The target is a globin from Pseudonocardiaceae.

Target sequence: MPEQQSLYDRLGGIYAIAGAVDILVDRLFANASVNANEGVHAHHGDPANAPGYKFLVTAWSVQAAGGPQCYPGMDMVTAHETLKITDEQFDAVALEISSTLNFCGVPTPEHTEFMEIIESYRSEVVEQRPKVA

Starting antibody Fv, with VH and VL each numbered sequentially: VH: DVQLQESGPSLVKPSQTLSLTCSVTGDSVSSKFWSWIRKFPGNRLEYMGYVSPSGIAFYNPSLKSRISITRDTSKNQYYLDLNSVTTEDTATYYCANHKLRYWGQGTLVTVSA VL: DIVLTQSPATLSVTPGNSVSLSCRASQSVENALHWYQQKSHESPRLLIKYASTLMSGIPSRFSGSGSGTDFTLSINSVETEDFGMYFCQQSYTESKTFGGGTKLEIK

All structures and binding effects described here are computed, and none is measured.

What do VH S54G, VH H98K and VL S91A do to the starting design? VH Ser54 rests on target Ile117, VH His98 lies against target Val77, and VL Ser91 hydrogen-bonds to target Thr78 through both backbone and side chain.

Result: Predicted affinity rises, and this variant becomes the reference, the design on which further changes are made. VH Lys98 keeps the Val77 contact and adds a salt bridge to target Asp75. VH Gly54 loses its contact, and VL Ala91 retains only the backbone bond. The new charge pair plausibly outweighs these losses, though no change is tested alone.

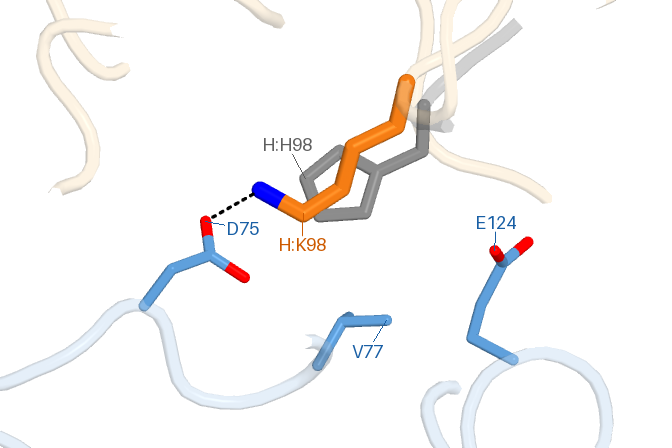
VH H98K with target Asp75, Val77 and Glu124; in close-ups the old side chain is gray, the new one orange and the target blue. Here and below, any dashes link polar atoms that lie close in one sampled model; the text counts only contacts that most of the models share.

How does the reference respond to VH F33I, VH F58V and VL E94V? VH Phe33 and Phe58 lie against target Tyr121 and Gln69, respectively. VL Glu94 hydrogen-bonds to target Gln63 and sits against the like-charged Asp75.

Result: This variant is far less likely to bind, by the model, and has no reliable placement on the target. Removing two rings and a hydrogen-bonding group together may give up too much, but the blame cannot be divided.

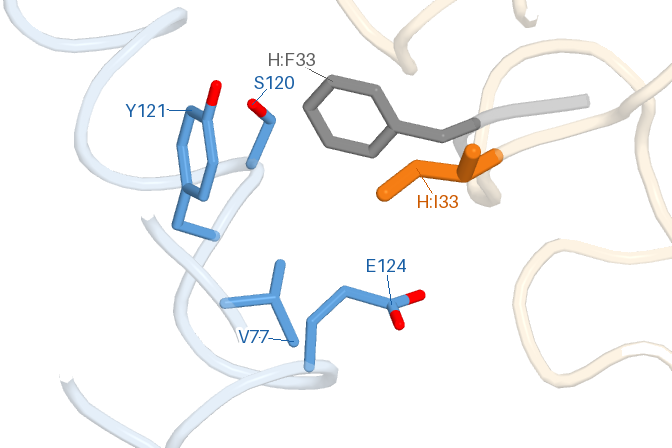
VH F33I, overlaid on the reference pose, with target Val77, Ser120, Tyr121 and Glu124.

What if VH F33I and F58V come with VL Y50R instead? Besides the rings touching target Tyr121 and Gln69, this replaces VL Tyr50, which contacts target Glu81 and Thr82 and hydrogen-bonds to Glu81.

Result: Predicted affinity falls sharply, and the docking is again uncertain. Arginine could in principle pair with Glu81, but it lacks tyrosine's broad face. The shared VH changes may also be responsible.

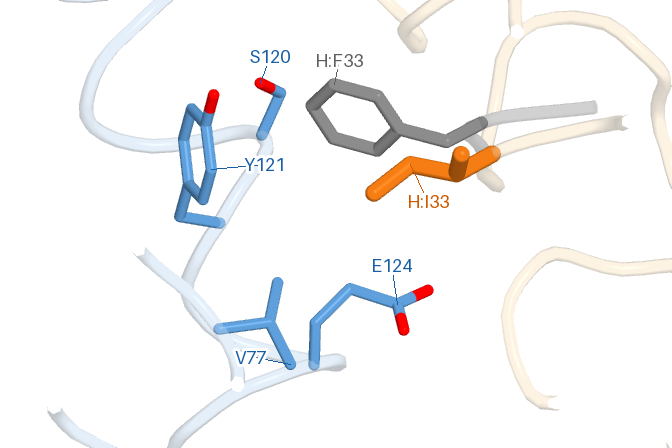
VH F33I, superimposed on the reference pose, beside target Val77, Ser120, Tyr121 and Glu124.

What follows from VH F33Y with VH Y59H? VH Phe33 touches target Tyr121, and VH Tyr59 bonds to target Gln69 through its backbone.

Result: The pair is predicted to weaken binding. VH His59 preserves the backbone bond, and VH Tyr33 keeps its packing while adding a hydrogen bond to Tyr121. The contacts do not explain the loss, although burying a hydroxyl can cost more than its bond returns.

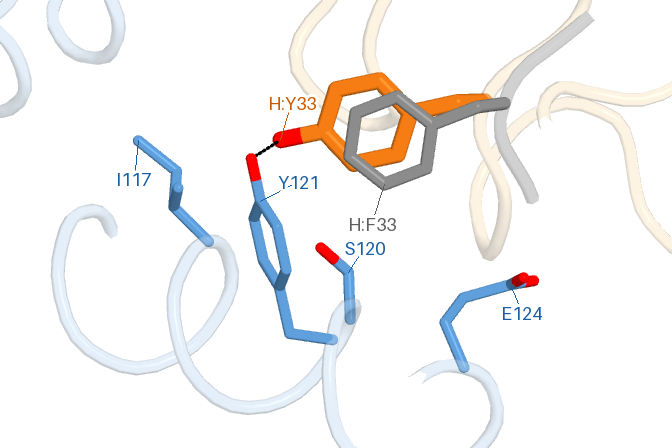
VH F33Y with target Ile117, Ser120, Tyr121 and Glu124.

How do VH I56S and VL A91N fare? VH Ile56 sits against target Gly66, while VL Ala91 makes a backbone bond to target Thr78.

Result: Predicted affinity is lower. VL Asn91 adds a hydrogen bond to Thr78, but VH Ser56 only grazes target Ala64. The lost nonpolar packing probably matters more than the added polar contact.

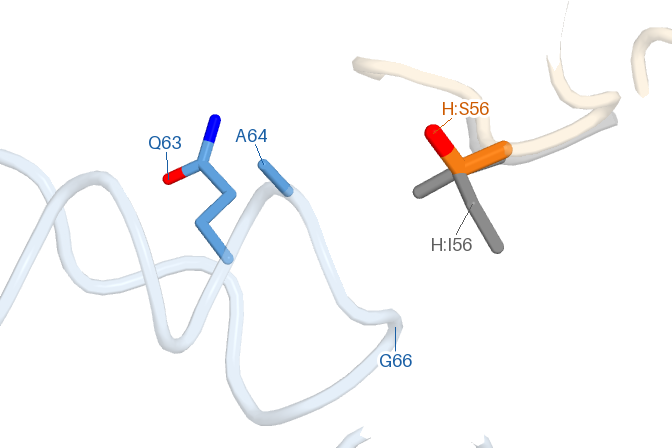
VH I56S near target Gln63, Ala64 and Gly66.

What is the effect of VL N31L, A91M and Y92H? VL Asn31 brushes target Thr82, and VL Ala91 bonds to target Thr78. VL Tyr92 covers target Met74 and shares a backbone bond with target Asp75.

Result: The changes bring a predicted loss. Both backbone bonds survive and VL His92 still meets Met74, while VL Leu31 has no lasting contact. Histidine may be a poorer partner for nonpolar methionine, but the contacts give no clear cause.

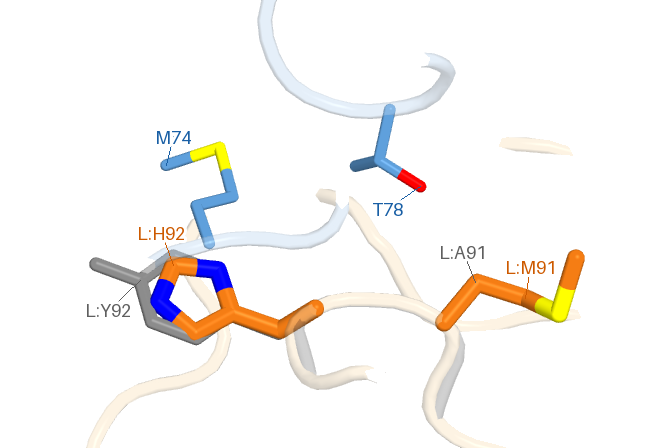
VL Y92H and A91M with target Met74 and Thr78.

Where do VH F33V and VL N31D lead? VH Phe33 leans on target Tyr121, whereas VL Asn31 only skims target Thr82.

Result: Predicted affinity drops steeply, with no dependable pose. Valine may be too short to reach Tyr121, and aspartate brings negative charge toward an already acidic surface. Either could contribute.

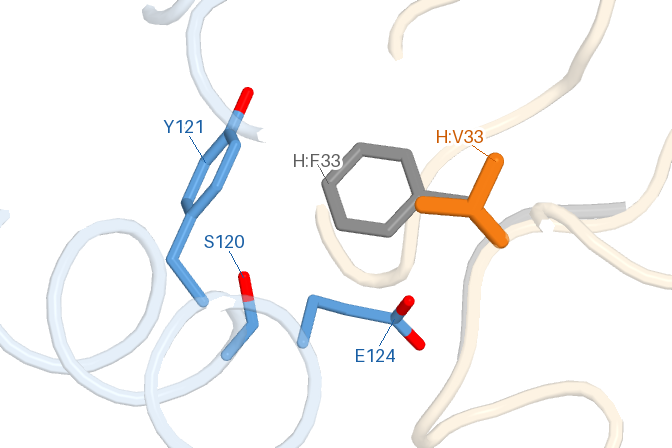
VH F33V, laid over the reference pose, with target Ser120, Tyr121 and Glu124.

What happens with VH K32H and VL E94R? VH Lys32 lightly touches target Ser123 and Glu124. VL Glu94 bonds to target Gln63 and lies close to the negative charge of target Asp75.

Result: A large predicted loss follows, and the model cannot place the variant with confidence. Both replacements of VL Glu94 accompany this outcome, suggesting that its bond to Gln63 is worth the nearby repulsion. Losing a positive charge near Glu124 may also hurt.

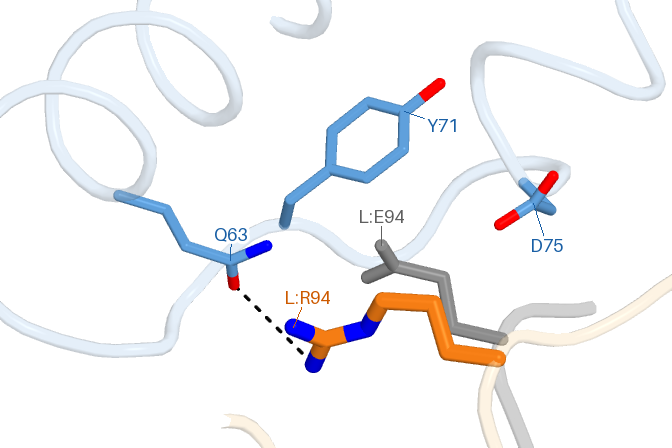
VL E94R with target Gln63, Tyr71 and Asp75.

What comes of VH Y59S and K99I? VH Tyr59 has its backbone bond to target Gln69. VH Lys99 forms a salt bridge with target Glu81, lies along target Glu124 and bonds to that residue's backbone.

Result: These changes are predicted to weaken binding greatly. VH Ser59 keeps the backbone bond, but VH Ile99 makes only glancing contact with Glu124. VL Tyr50 also loses its bond to Glu81 and its contact with target Thr82. The likely cause is an uncharged side chain where the target offers acidic partners.

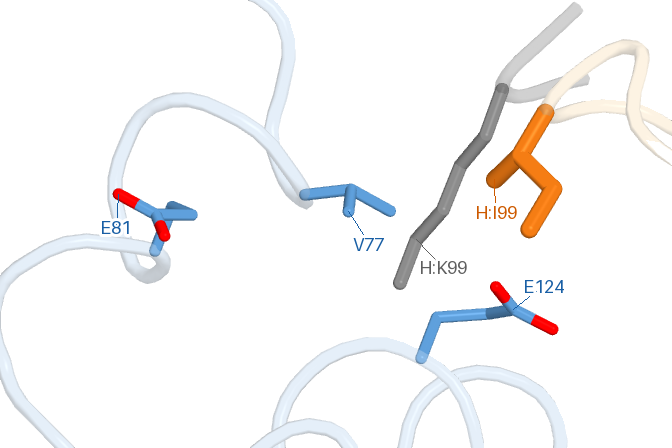
VH K99I with target Val77, Glu81 and Glu124.

How does the combination of VH Y50D, VL Y50N and VL Y92F compare? VH Tyr50 grazes target Gln63, VL Tyr50 engages target Glu81 and Thr82, and VL Tyr92 meets target Met74 and the Asp75 backbone.

Result: By the model, the variant is much less likely to bind, and its position is unresolved. Phenylalanine preserves a ring, so suspicion falls mainly on the two tyrosines replaced by short polar residues.

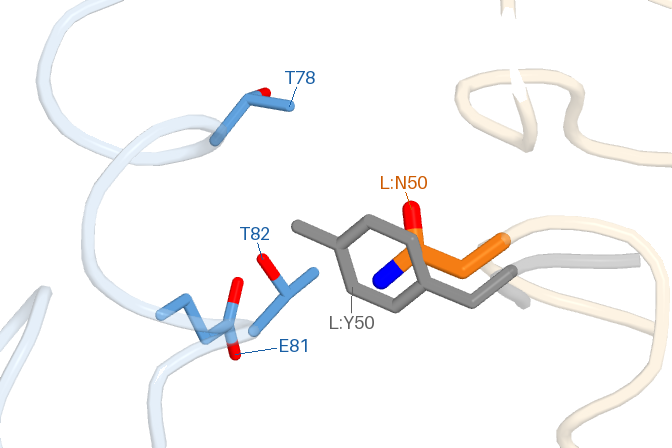
VL Y50N, set onto the reference pose, with target Thr78, Glu81 and Thr82.

What do VH I56G, VH K99R and VL A91G produce? The outgoing residues touch target Gly66 (VH Ile56), Glu81 and Glu124 (VH Lys99), and Thr78 (VL Ala91).

Result: Predicted affinity falls. VH Arg99 forms salt bridges with both glutamates and VL Gly91 keeps the backbone bond, but VH Gly56 scarcely reaches Gly66. As with serine, lost packing at VH 56 is a reasonable explanation, perhaps compounded by glycine's flexibility. Arginine's own effect remains unknown.

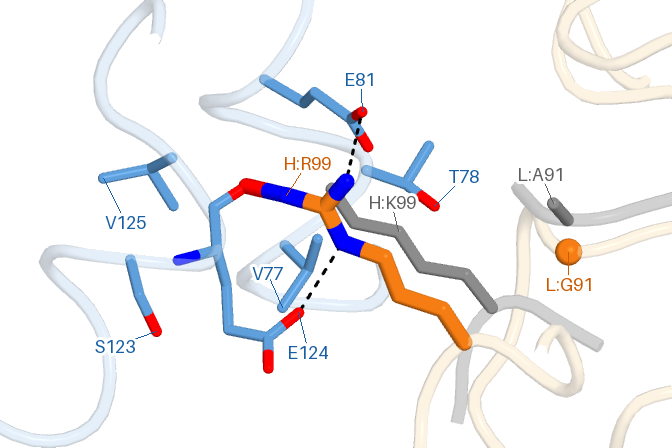
VH K99R and VL A91G with target Val77, Thr78, Glu81, Ser123, Glu124 and Val125.

What about VH F33Y paired with VH Y50R? VH Phe33 contacts target Tyr121, and VH Tyr50 has only a faint contact with target Gln63.

Result: Predicted affinity is far lower, and no trustworthy pose emerges. An earlier variant with VH Tyr33 still docks, which points toward VH Arg50. Tyrosine at VH 50 may support the binding loops despite touching the target so little.

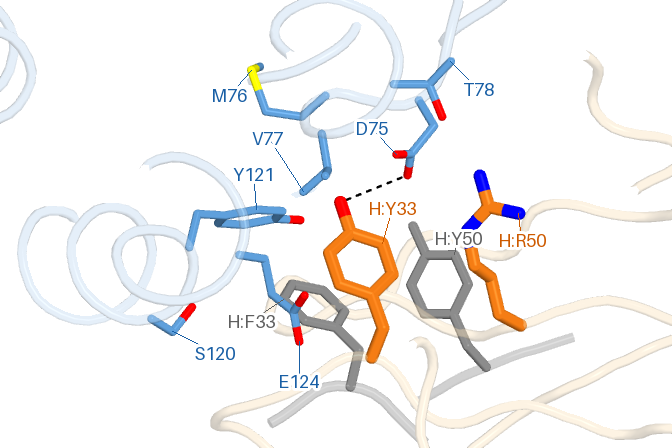
VH F33Y and Y50R with target Asp75, Met76, Val77, Thr78, Ser120, Tyr121 and Glu124.

How do VH P53Y and VL Y50D affect the interface? VH Pro53 rests on target Ser120, and VL Tyr50 lies across target Glu81 and Thr82, bonding to Glu81.

Result: The variant shows a large predicted loss. VH Tyr53 contacts target Glu116, Ile117 and Ser120 and hydrogen-bonds to Glu116. VL Asp50, however, gives up the ring's contacts and puts a negative charge beside Glu81. That exchange probably dominates, though removing proline could also reshape its loop.

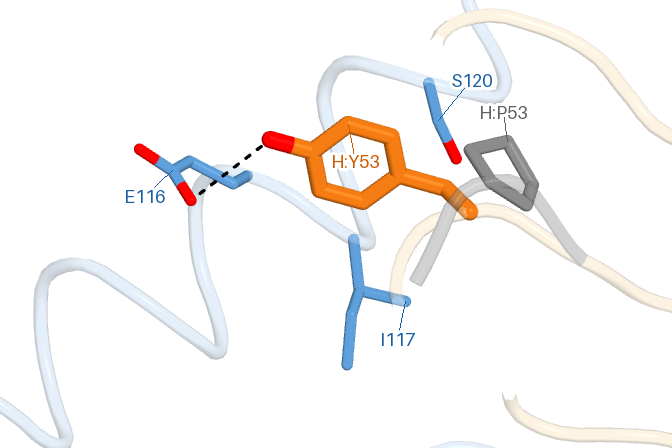
VH P53Y with target Glu116, Ile117 and Ser120.

What does VH F33I do alongside VL T93Y? VH Phe33 lies against target Tyr121, and VL Thr93 just brushes target Asp75.

Result: Predicted affinity is higher, making this variant the reference. VH Ile33 maintains the Tyr121 contact, and VL Tyr93 skims target Pro72, Gly73 and Asp75. VH Pro53 gains target Glu116, while VH Ile56 trades target Gly66 for Leu7 and Ala65. A subtly closer fit may explain the gain, though neither change can claim it alone. Isoleucine is evidently tolerated here, so the earlier losses with VH F33I probably involve its companions.

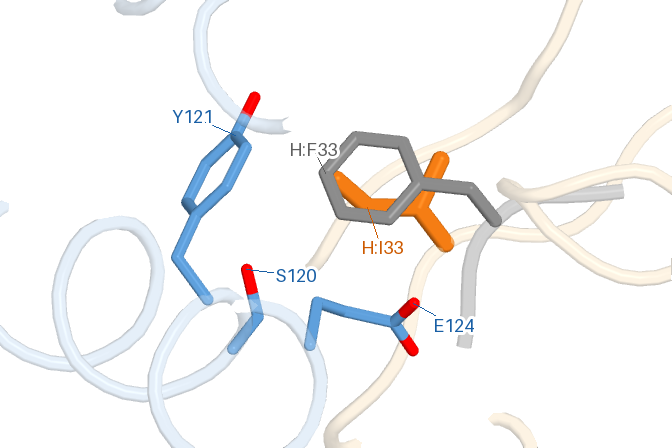
VH F33I among target Ser120, Tyr121 and Glu124.

How does this reference take VH F58S, VH K98L and VL Y50F? VH Phe58 touches target Gln63 and Gln69, and VH Lys98 pairs with target Asp75 while resting on Val77. VL Tyr50 covers target Thr78, Glu81 and Thr82, bonding to Glu81.

Result: The variant is less likely to bind, by the model. VH Ser58 swaps packing for a hydrogen bond to Gln69. VH Leu98 and VL Phe50 keep their packing but lose the salt bridge and hydrogen bond, respectively. The recently gained contacts of VH Pro53 and Ile56 also vanish. Nonpolar contact alone seems insufficient at this acidic patch.

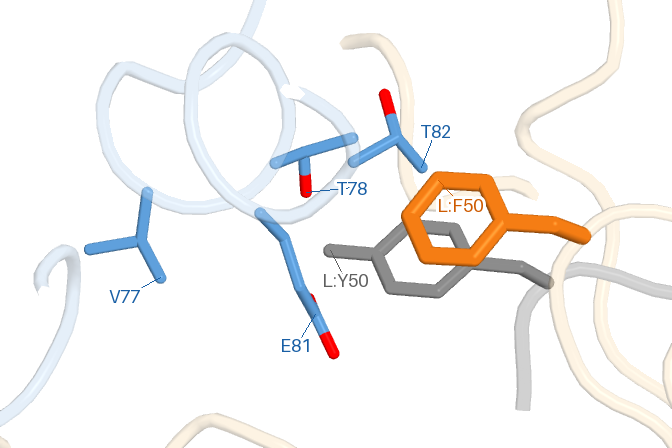
VL Y50F with target Val77, Thr78, Glu81 and Thr82.

What results from VL E30F, A32T and A91Q? VL Glu30 and Ala32 lightly touch target Met74 and Thr78, respectively, and VL Ala91 has its backbone bond to Thr78.

Result: Predicted affinity falls a long way. VL Thr32 presses against Thr78 and VL Gln91 keeps the bond, while VL Phe30 finds no steady partner. VH Ile56 regains target Gly66 but loses Leu7, VH Pro53 loses target Glu116, and VH Phe58 loses target Gln63. Extra bulk around Thr78 may shift the whole Fv.

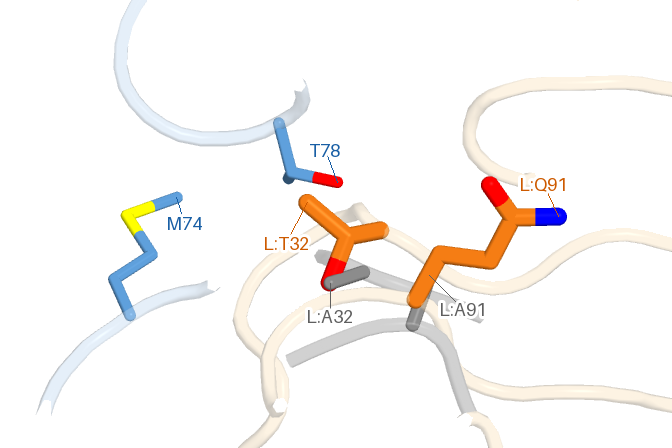
VL A91Q and A32T with target Met74 and Thr78.

What do VH V29I, VH S31K and VL S95I bring? VH Val29 and VL Ser95 have no consistent target contact, and VH Ser31 grazes target Ser120.

Result: There is a predicted gain, and the variant becomes the reference. Neither new isoleucine makes steady contact, VH Lys31 brushes target Glu116 and Ser120, and VL Tyr93 now settles against target Gly73. Attraction to Glu116 or better loop support could help, but these modest contacts leave the cause open.

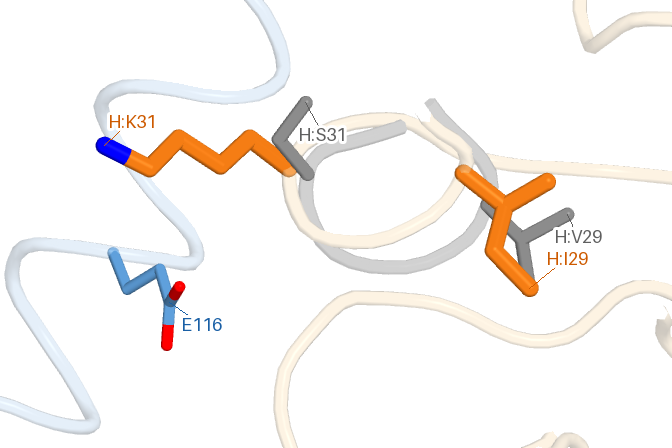
VH S31K and V29I with target Glu116.

This last variant is the best overall, with a confidently modelled interface and much higher predicted affinity than the start. It carries VH V29I, S31K, F33I, S54G and H98K, with VL S91A, T93Y and S95I.

Final sequence: VH: DVQLQESGPSLVKPSQTLSLTCSVTGDSISKKIWSWIRKFPGNRLEYMGYVSPGGIAFYNPSLKSRISITRDTSKNQYYLDLNSVTTEDTATYYCANKKLRYWGQGTLVTVSA VL: DIVLTQSPATLSVTPGNSVSLSCRASQSVENALHWYQQKSHESPRLLIKYASTLMSGIPSRFSGSGSGTDFTLSINSVETEDFGMYFCQQAYYEIKTFGGGTKLEIK

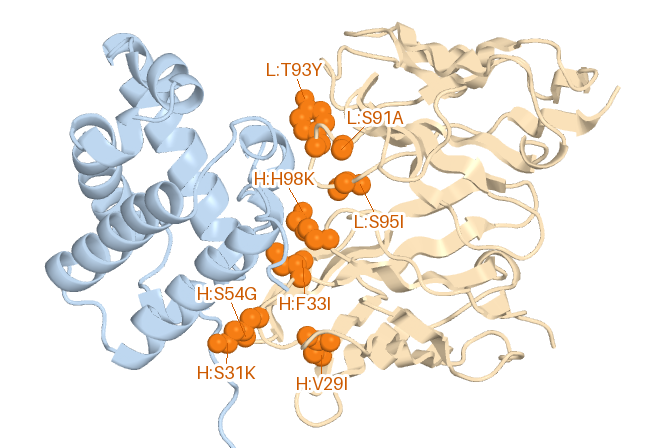
The final complex, with the target pale blue, the binder pale orange and side chains that differ from the start as orange spheres.

The predictions favor positive side chains facing the target's acidic residues: VH Lys98 and VL Lys96 at Asp75, VL Lys49 at Glu81, and VH Lys99 between Glu81 and Glu124. They also favor VL Tyr50, which combines a ring over target Thr78 and Thr82 with a hydrogen bond to Glu81, and VL Glu94 bonded to target Gln63.

Around these, the preferred design supplies nonpolar packing: VH Ile33 on target Ser120 and Tyr121, VH Pro53 on Glu116 and Ser120, VH Ile56 on Leu7 and Ala65, and VH Phe58 on Gln63 and Gln69. VL Tyr92 and Tyr93 cover target Met74 and Gly73. Backbone bonds from VH 59, VL 91 and VL 92 hold target Gln69, Thr78 and Asp75, respectively, with alanine suiting VL 91.

Since changes are tested in groups, individual preferences remain inferences. The predictions argue against negative charge beside target Glu81, nonpolar replacements for VH Lys98 or Lys99, small residues at VH 56 or 58, bulk at VL 91, and replacing either chain's Tyr50 or VL Glu94. They give little support to adding a polar contact at the expense of packing.